Biochemist: The target is a sulfatase-modifying factor enzyme-like domain-containing protein from Nitrospinota: MTRTRGLLAALVWCLAAACSDNSVEQIQVTVPPGVTVPENMVYIPEGEFVFGDPSDPKTALGKRVKLHAYLIDRYEVTRGEFSRFDSGYKVDASRAKFPKVLVDYDRARAFCEWAGKRLPTEQEWEKAARGTDRRKWAWLNFEPHPNNGFSGFLPEPVDKRTEWISPYGVYGMGHNVWEWTSTDYDYNGMPGKDQGRFKVIRGGLLQSHLKIDFTPTWHRNYMDPEARYNFLGFRCAKDV

The starting minibinder is: EETVNGITFSELYSEIYDETGNEEVTNAMSFLFLAMVSDDEDADFEAIFKDIKKVFEKNPDYDPDDVLTFFFKILFG

Backbone model:
């Protein structure tokens, strides 16, 4: 009888993993020695990716850019996490894993700094969502069709949608809530009076259809940094 | 007066109505706007979009994709 006694749980996990062949393709990442990756962050390796898409003139049009290695939050910042930063903010326990919304740019930045982090740039956000293969959506190169187009417009627990994760294992990158970045919104031909007035926001739902569509990885939106909306949250990044 | 990206309720209502000429469709878009400006972290957008879907089912001459695209273009350019 050639049974591995100490690895029965590992055998069960192996069979479960094999049975889920339709899992999202993931980039294999080796974390360098001496780099500590907190449990709820992911390591994004140094290298090039394709930034923007030629189909949208307000993007970088598919320009290749090189980023240093960085860490980014696996999830949007939760209401439970935010309540530890802001003692005046009360959170219902049933909503503790929901994304924190109704925060302006400065409050989002202050949370990240309090946590020993920062807001991501839009390039960092987009690479974490897109990987290096020009994919349109973080989880697939073709549009998934959710059972109803309304499910992703409502805030959901930040860890709910395991089927809609980026190639680096990042959640919420094209659904759930829009997310602050530290990048000033600009584009070629932007009126000079509007330059520096807005921040780039990323990753919310595309609201052009009755069916709520996921946003492409390259899609840029913008927001007044003083705005507070119930569809607008954030995540943090950190230098390695 | 509450705004989204500097757009007031009255401005949104007028622009949607000028585009559609339909009070029921305009009212549906106005309820979406009111939910977006609320200070409620748990605003029930699922219920709102379900109601929007019903309005467009009763108003088949209007394309919901075009109206929602126009709505968000007013707010976000």
């Amino acid at each position: 009888m050639t049974r591995t006694r100490g690895l029965l749980a590992a055998l069960v996990w192996c069979l479960a993993a094999a049975c889920s062949d339709n899992s999202v393709e993931q980039i294999q990442v080796t974390v360098p020695p001496g780099v500590t990756v907190p449990e709820n962050m992911v390591y994004i390796p140094e290298g090039e990716f394709v930034f923007g898409d030629p189909s949208d003139p307000k993007t970088a049009l598919g320009k290749r850019v090189k980023l240093h290695a960085y860490l980014i939050d696996r999830y949007e910042v939760t209401r439970g996490e935010f309540s530890r930063f802001d003692s005046g903010y009360k959170v219902d326990a049933s909503r503790a894993k929901f994304p924190k919304v109704l925060v302006d740019y400065d409050r989002a930045r202050a949370f990240c700094e309090w946590a020993g982090k920062r807001l991501p740039t839009e390039q960092e956000w987009e690479k974490a969502a897109r990987g290096t293969d020009r994919r349109k959506w973080a989880w697939l190169n073709f549009e998934p069709h959710p059972n109803n187009g309304f499910s992703g417009f409502l805030p959901e627990p930040v860890d709910k949608r395991t089927e809609w994760i980026s190639p680096y294992g990042v959640y919420g990158m094209g659904h759930n809530v829009w997310e602050w970045t530290s990048t000033d919104y600009d584009y070629n031909g932007m009126p000079g009076k509007d330059q520096g007035r807005f921040k780039v926001i990323r990753g919310g739902l595309l609201q052009s259809h009755l069916k709520i569509d996921f946003t492409p990885t390259w899609h840029r939106n913008y927001m007044d940094p003083e705005a507070r909306y119930n569809f607008l949250g954030f995540r943090c990044a950190k230098d390695v | 007066e509450e705004t989204v990206n500097g757009i007031t309720f009255s401005e949104l209502y007028s622009e949607i109505y000028d585009e559609t000429g339909n009070e029921e469709v305009t009212n549906a878009m106005s309820f979406l706007f009111l939910a977006m400006v609320s200070d409620d972290e748990d605003a029930d957008f699922e219920a709102i979009f379900k109601d929007i879907k019903k309005v467009f089912e009763k108003n088949p001459d209007y394309d919901p994709d075009d109206v929602l695209t126009f709505f968000f273009k007013i707010l976000f350019g």

Every structure and binding outcome we discuss is computed, not measured.

With the starting design as the template, estimate whether the first trial's swap, D39->W, improves, impairs or maintains binding.

Structural biologist: It likely impairs binding severely. The binder's loop residue D39 forms a salt bridge with target R228, and the variant has no reliable pose. Tryptophan is bulky and uncharged, so presumably it cannot replace that pairing.

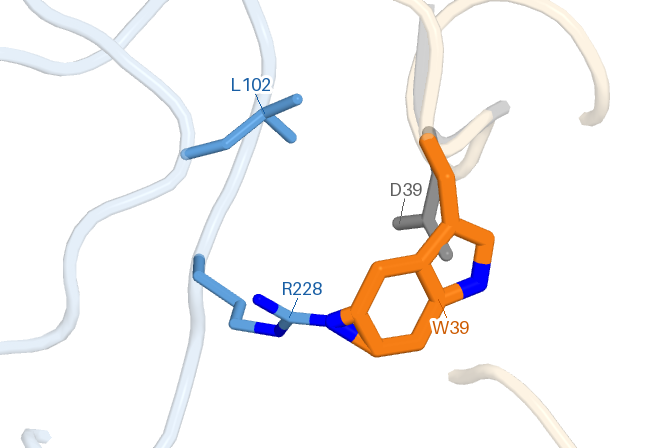
D39->W beside target L102 and R228, with the old side chain gray, the new one orange and target residues blue. Dashes in these pictures mark polar contacts in a single prediction; only those that persist from model to model count as bonds in the text.

Biochemist: Would D42->Y make the binder better?

Structural biologist: Probably not; it looks about the same. This loop position trades salt bridges with target R79 and R95 for packing against R95. Contacts also change elsewhere, and a new salt bridge from binder D66 to target K211 may compensate. The template stays.

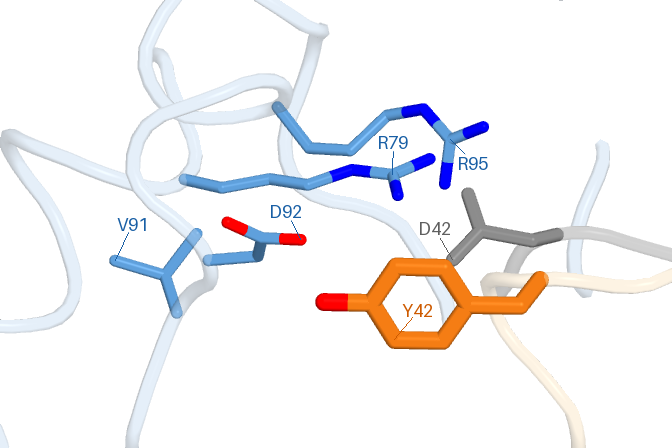
D42->Y with target R79 and R95.

Biochemist: Is E41->A worth pursuing?

Structural biologist: Not for binding, which is predicted to be essentially unchanged, so E41 stays. Alanine gives up this loop residue's salt bridges to target R79 and K100 and its contacts with Y89 and V101, but keeps the backbone hydrogen bond to R79. The side chain seems dispensable.

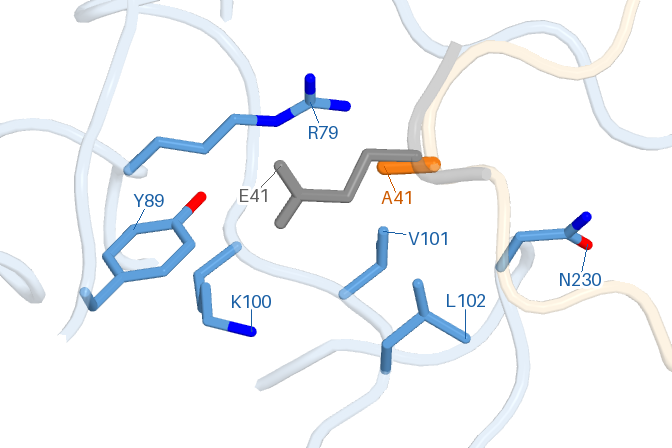
E41->A among target R79, Y89, K100 and V101.

Biochemist: What verdict would you give E41->R with F49->W?

Structural biologist: Unfavourable; predicted binding falls sharply, and no convincing complex emerges. Arginine may be repelled by target R79 and K100, while tryptophan may crowd the spot where F49, in the binder's third helix, meets target F150, F153 and I212. Either could be responsible.

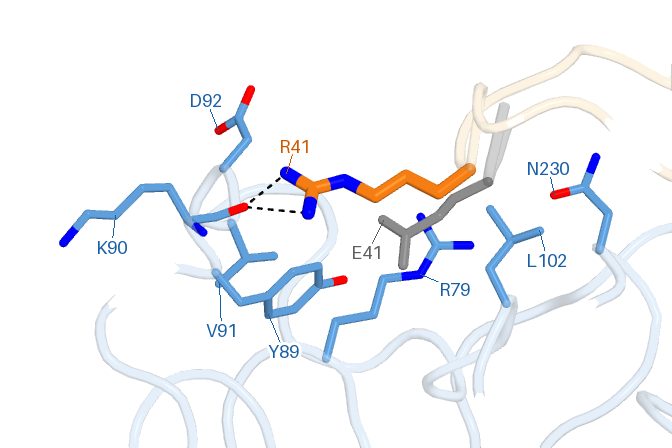
E41->R near target R79, Y89 and D92.

Biochemist: Would D42->E with F56->Q be preferred over the template?

Structural biologist: No, the template is expected to bind better. The variant's placement is uncertain. Glutamate keeps the charge that pairs with target R79 and R95 but reaches farther. F56, in the binder's third helix, has no consistent target contact and might support the fold. Their effects can't be separated.

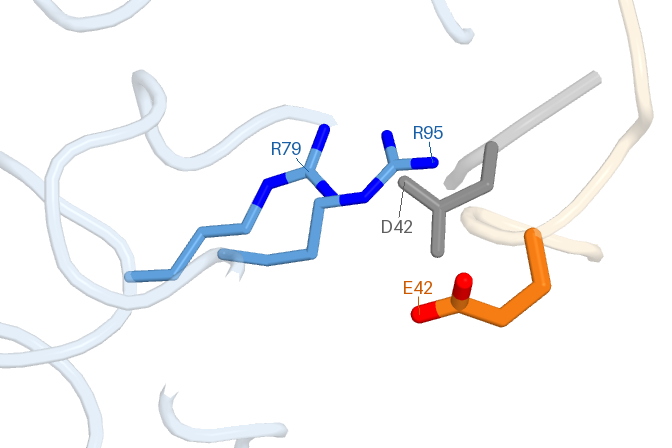
D42->E with target R79 and R95.

Biochemist: Do N5->K and D65->Y make this a weaker binder?

Structural biologist: No, a stronger one in the prediction, and this becomes the template. The binder's loop residue N5 makes a backbone hydrogen bond to target Y229; lysine bonds to target N221 and lies against Y222 and M223, which suits its long, polar-tipped chain. In the binder's fourth helix, position 65 leaves target H209 and L210 to rest against K211. Neither swap can take sole credit.

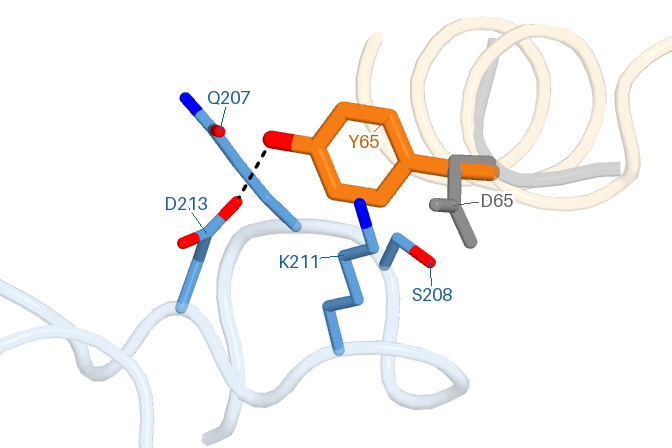
D65->Y near target Q207, S208 and K211, with the old binder laid onto the new pose.

Biochemist: Estimate what F76->L does to binding.

Structural biologist: It likely improves it, and the swap is kept. This fourth-helix position stops touching target W178 but retains F231 and its backbone hydrogen bond to N221. The smaller hydrophobe may fit more easily, though the contacts don't establish why.

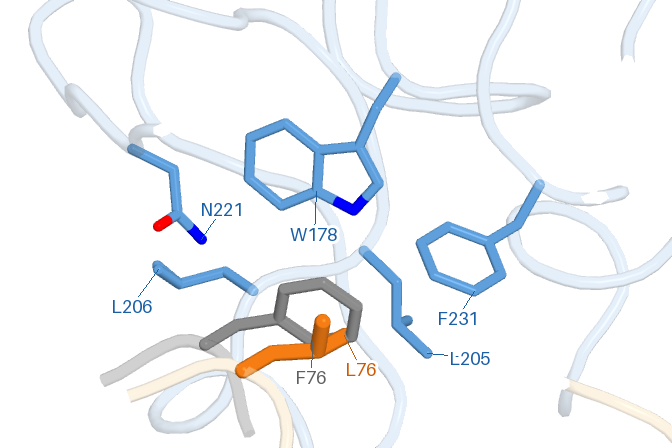
F76->L among target W178, N221 and F231.

Biochemist: Would F49->H with L76->V make the binder better?

Structural biologist: Probably not; it looks far worse. Histidine still meets target F150 and F153, adding a hydrogen bond to the F150 backbone. Valine leaves target N221 and F231 for F198, Y222 and M223. The binder moves, and its T3 and K5 lose hydrogen bonds, which may explain the drop without singling out either swap.

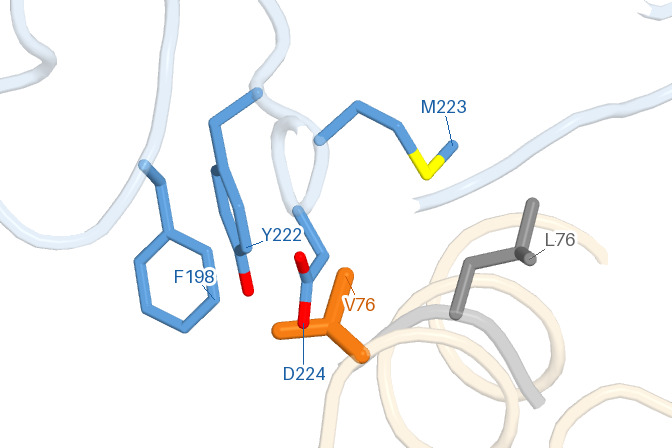
L76->V near target F198, Y222 and M223, with the old binder laid onto the new pose.

Biochemist: Is F72->Y worth pursuing?

Structural biologist: No, it is predicted to bind much worse. F72, in the binder's fourth helix, sits against target F153, and the variant finds no dependable pose. Burying a hydroxyl in that greasy spot could be costly.

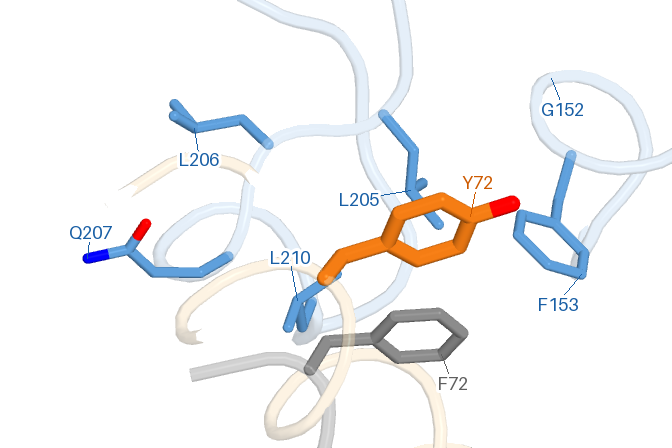
F72->Y near target F153, L206 and Q207, with the variant laid onto the earlier design's pose.

Biochemist: What is your verdict on Y65->M?

Structural biologist: Unfavourable; computed binding drops steeply. Tyrosine lies against target L210 and K211, whereas with methionine the binder can't be placed reliably. A flexible chain may be a poor substitute for the broad ring.

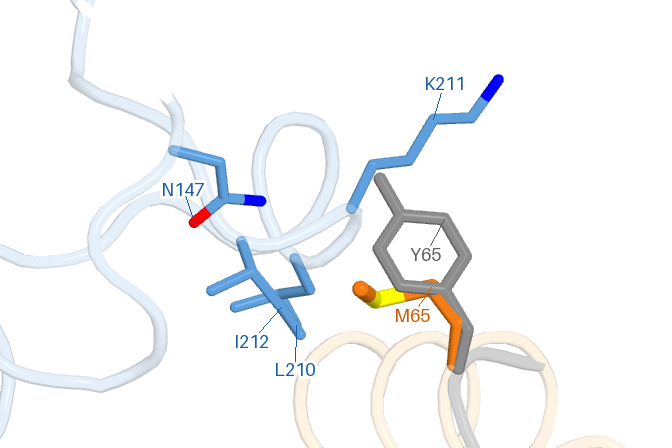
Y65->M near target L210, K211 and I212, with the variant laid onto the earlier design's pose.

Biochemist: Would V4->I be preferred over the template?

Structural biologist: Yes, it is modelled to bind better and carries forward. Valine in this loop only grazes target Y229 and F231. Isoleucine nestles against both, so its extra carbon probably fills a gap. Binder P64 and T69 also gain contacts.

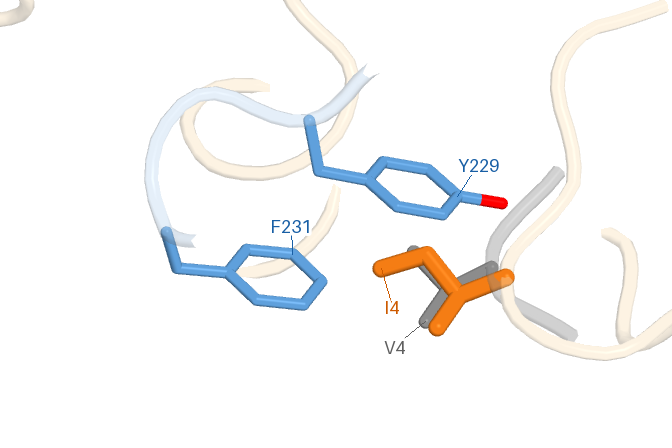
V4->I with target Y229 and F231.

Biochemist: Do I16->V, P64->R and T69->S together weaken binding?

Structural biologist: No, they are predicted to strengthen it, and all three enter the template. Position 16, in the binder's first helix, has no lasting target contact either way. In its fourth helix, position 64 lets go of target F150, while 69 trades contacts with target Q207 and S208 for a hydrogen bond to the K211 backbone. The contacts don't clearly explain the gain.

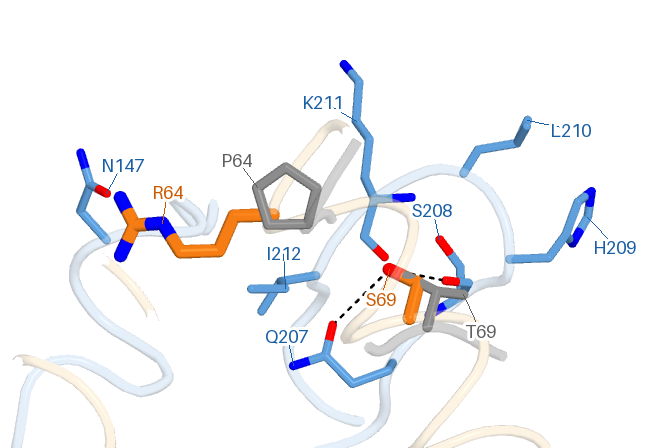
T69->S and P64->R near target N147, Q207, S208 and K211.

Biochemist: Estimate whether K5->Y improves, impairs or maintains binding.

Structural biologist: It likely impairs it greatly. Tyrosine keeps lysine's target partners, N221, Y222 and M223, and even adds a hydrogen bond to the Y222 backbone. However, binder L76 loses target F231, so the ring may disturb neighbouring packing.

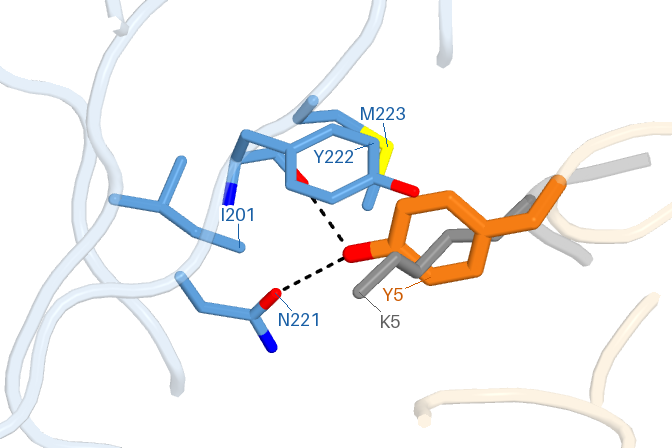
K5->Y with target I201, N221, Y222 and M223.

Biochemist: Would K5->Q, Y65->D and S69->T make the binder better?

Structural biologist: Probably not; this trial looks worse. Glutamine stays against target Y222 and M223 but bonds to the Y222 backbone instead of N221. Aspartate loses tyrosine's contact with target I212, and threonine only brushes the target loop where serine bonds to K211. Any of these could contribute.

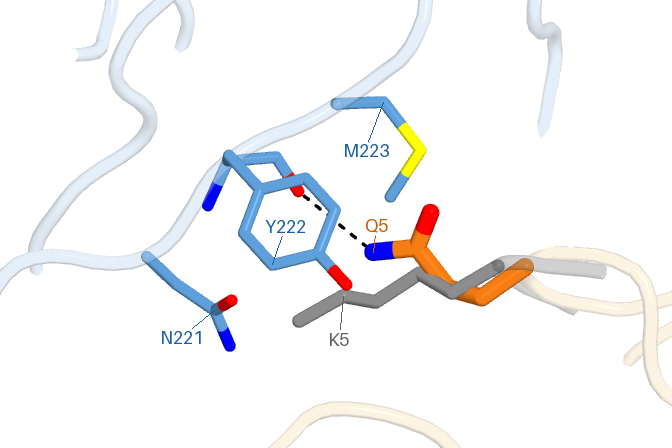
K5->Q with target N221, Y222 and M223.

Biochemist: Is E41->V worth pursuing?

Structural biologist: No, its predicted binding is far weaker. Valine touches target R79, V101 and L102 but loses glutamate's polar contacts, including the backbone hydrogen bond to R79. Alanine keeps that bond and is tolerated in an earlier template, so valine's branching may distort the loop.

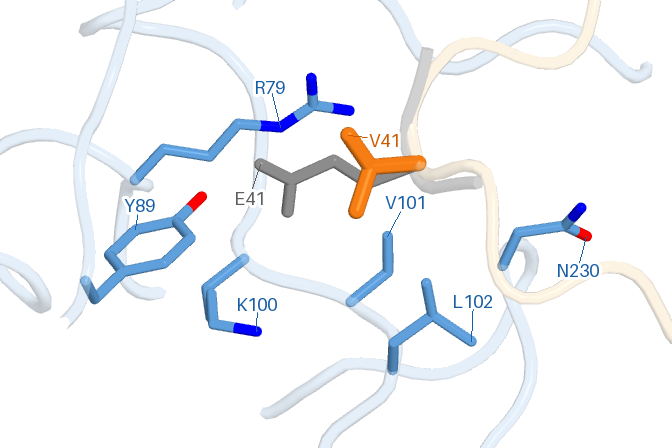
E41->V among target R79, Y89, K100, V101 and L102.

Biochemist: What verdict would you give K5->F?

Structural biologist: Unfavourable; modelled binding falls a long way. The ring touches more of the target, including I201 and F231, but loses the hydrogen bond to N221. As with tyrosine, binder L76 comes off target F231, suggesting that a ring here crowds it out.

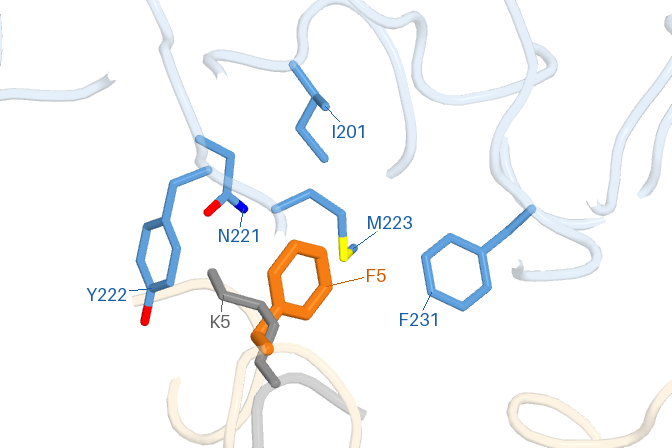
K5->F among target I201, N221, Y222, M223 and F231.

Biochemist: Would D66->W be preferred over the template?

Structural biologist: No, the template is expected to bind far better. D66, in the binder's fourth helix, has no regular target partner. Tryptophan reaches target L210, but the binder repositions and its T3, I4 and K5 lose contacts with target Y229 and N221. That seems to outweigh the new packing.

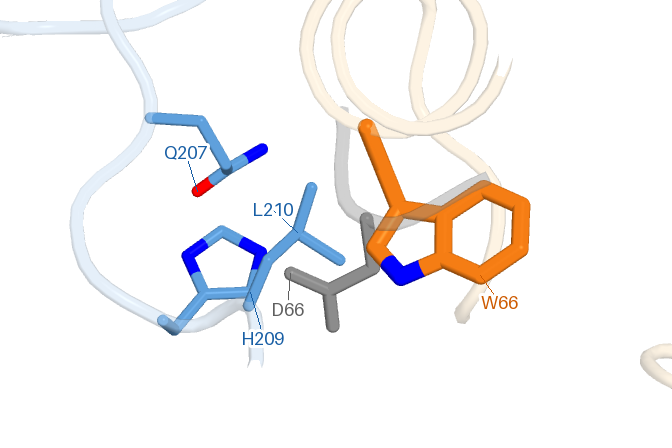
D66->W near target Q207, H209 and L210, with the old binder laid onto the new pose.

Biochemist: Which design is best overall?

Structural biologist: The one carrying V4->I, N5->K, I16->V, P64->R, D65->Y, T69->S and F76->L. It is predicted to bind far better than the start, with a confidently modelled interface: EETIKGITFSELYSEVYDETGNEEVTNAMSFLFLAMVSDDEDADFEAIFKDIKKVFEKNPDYDRYDVLSFFFKILLG

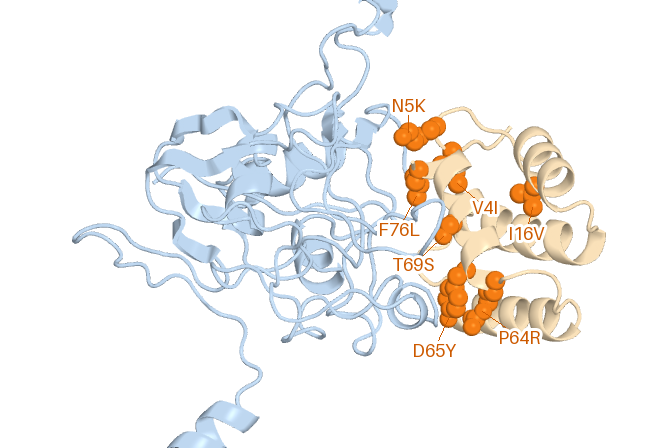
The final complex, with the target pale blue, the binder pale orange and side chains that differ from the start as orange spheres.

Biochemist: So what does this target want from a binder?

Structural biologist: The predictions favour fitted aliphatic side chains around target Y229 and F231, supplied by binder I4 and L76. They also favour slender, polar-tipped lysine at binder position 5, facing target N221, and tyrosine at 65, beside target I212. Binder S69 bonds to the target's K211 backbone, though its benefit is never isolated.

In the binder's acidic loop, they favour aspartate at 39 for target R228, and a residue at 41 that preserves the backbone bond to target R79. The salt bridges from 41 or 42 look expendable. Binder F49 and F72 are best kept against target F150 and Q207, though the evidence for F49 comes only from paired swaps.

They disfavour aromatic rings at binder position 5, tryptophan at 39 or 66, valine at 41, methionine at 65 and tyrosine at 72. Extra contacts appear to be a poor bargain when they dislodge the binder from target N221, Y229 and F231.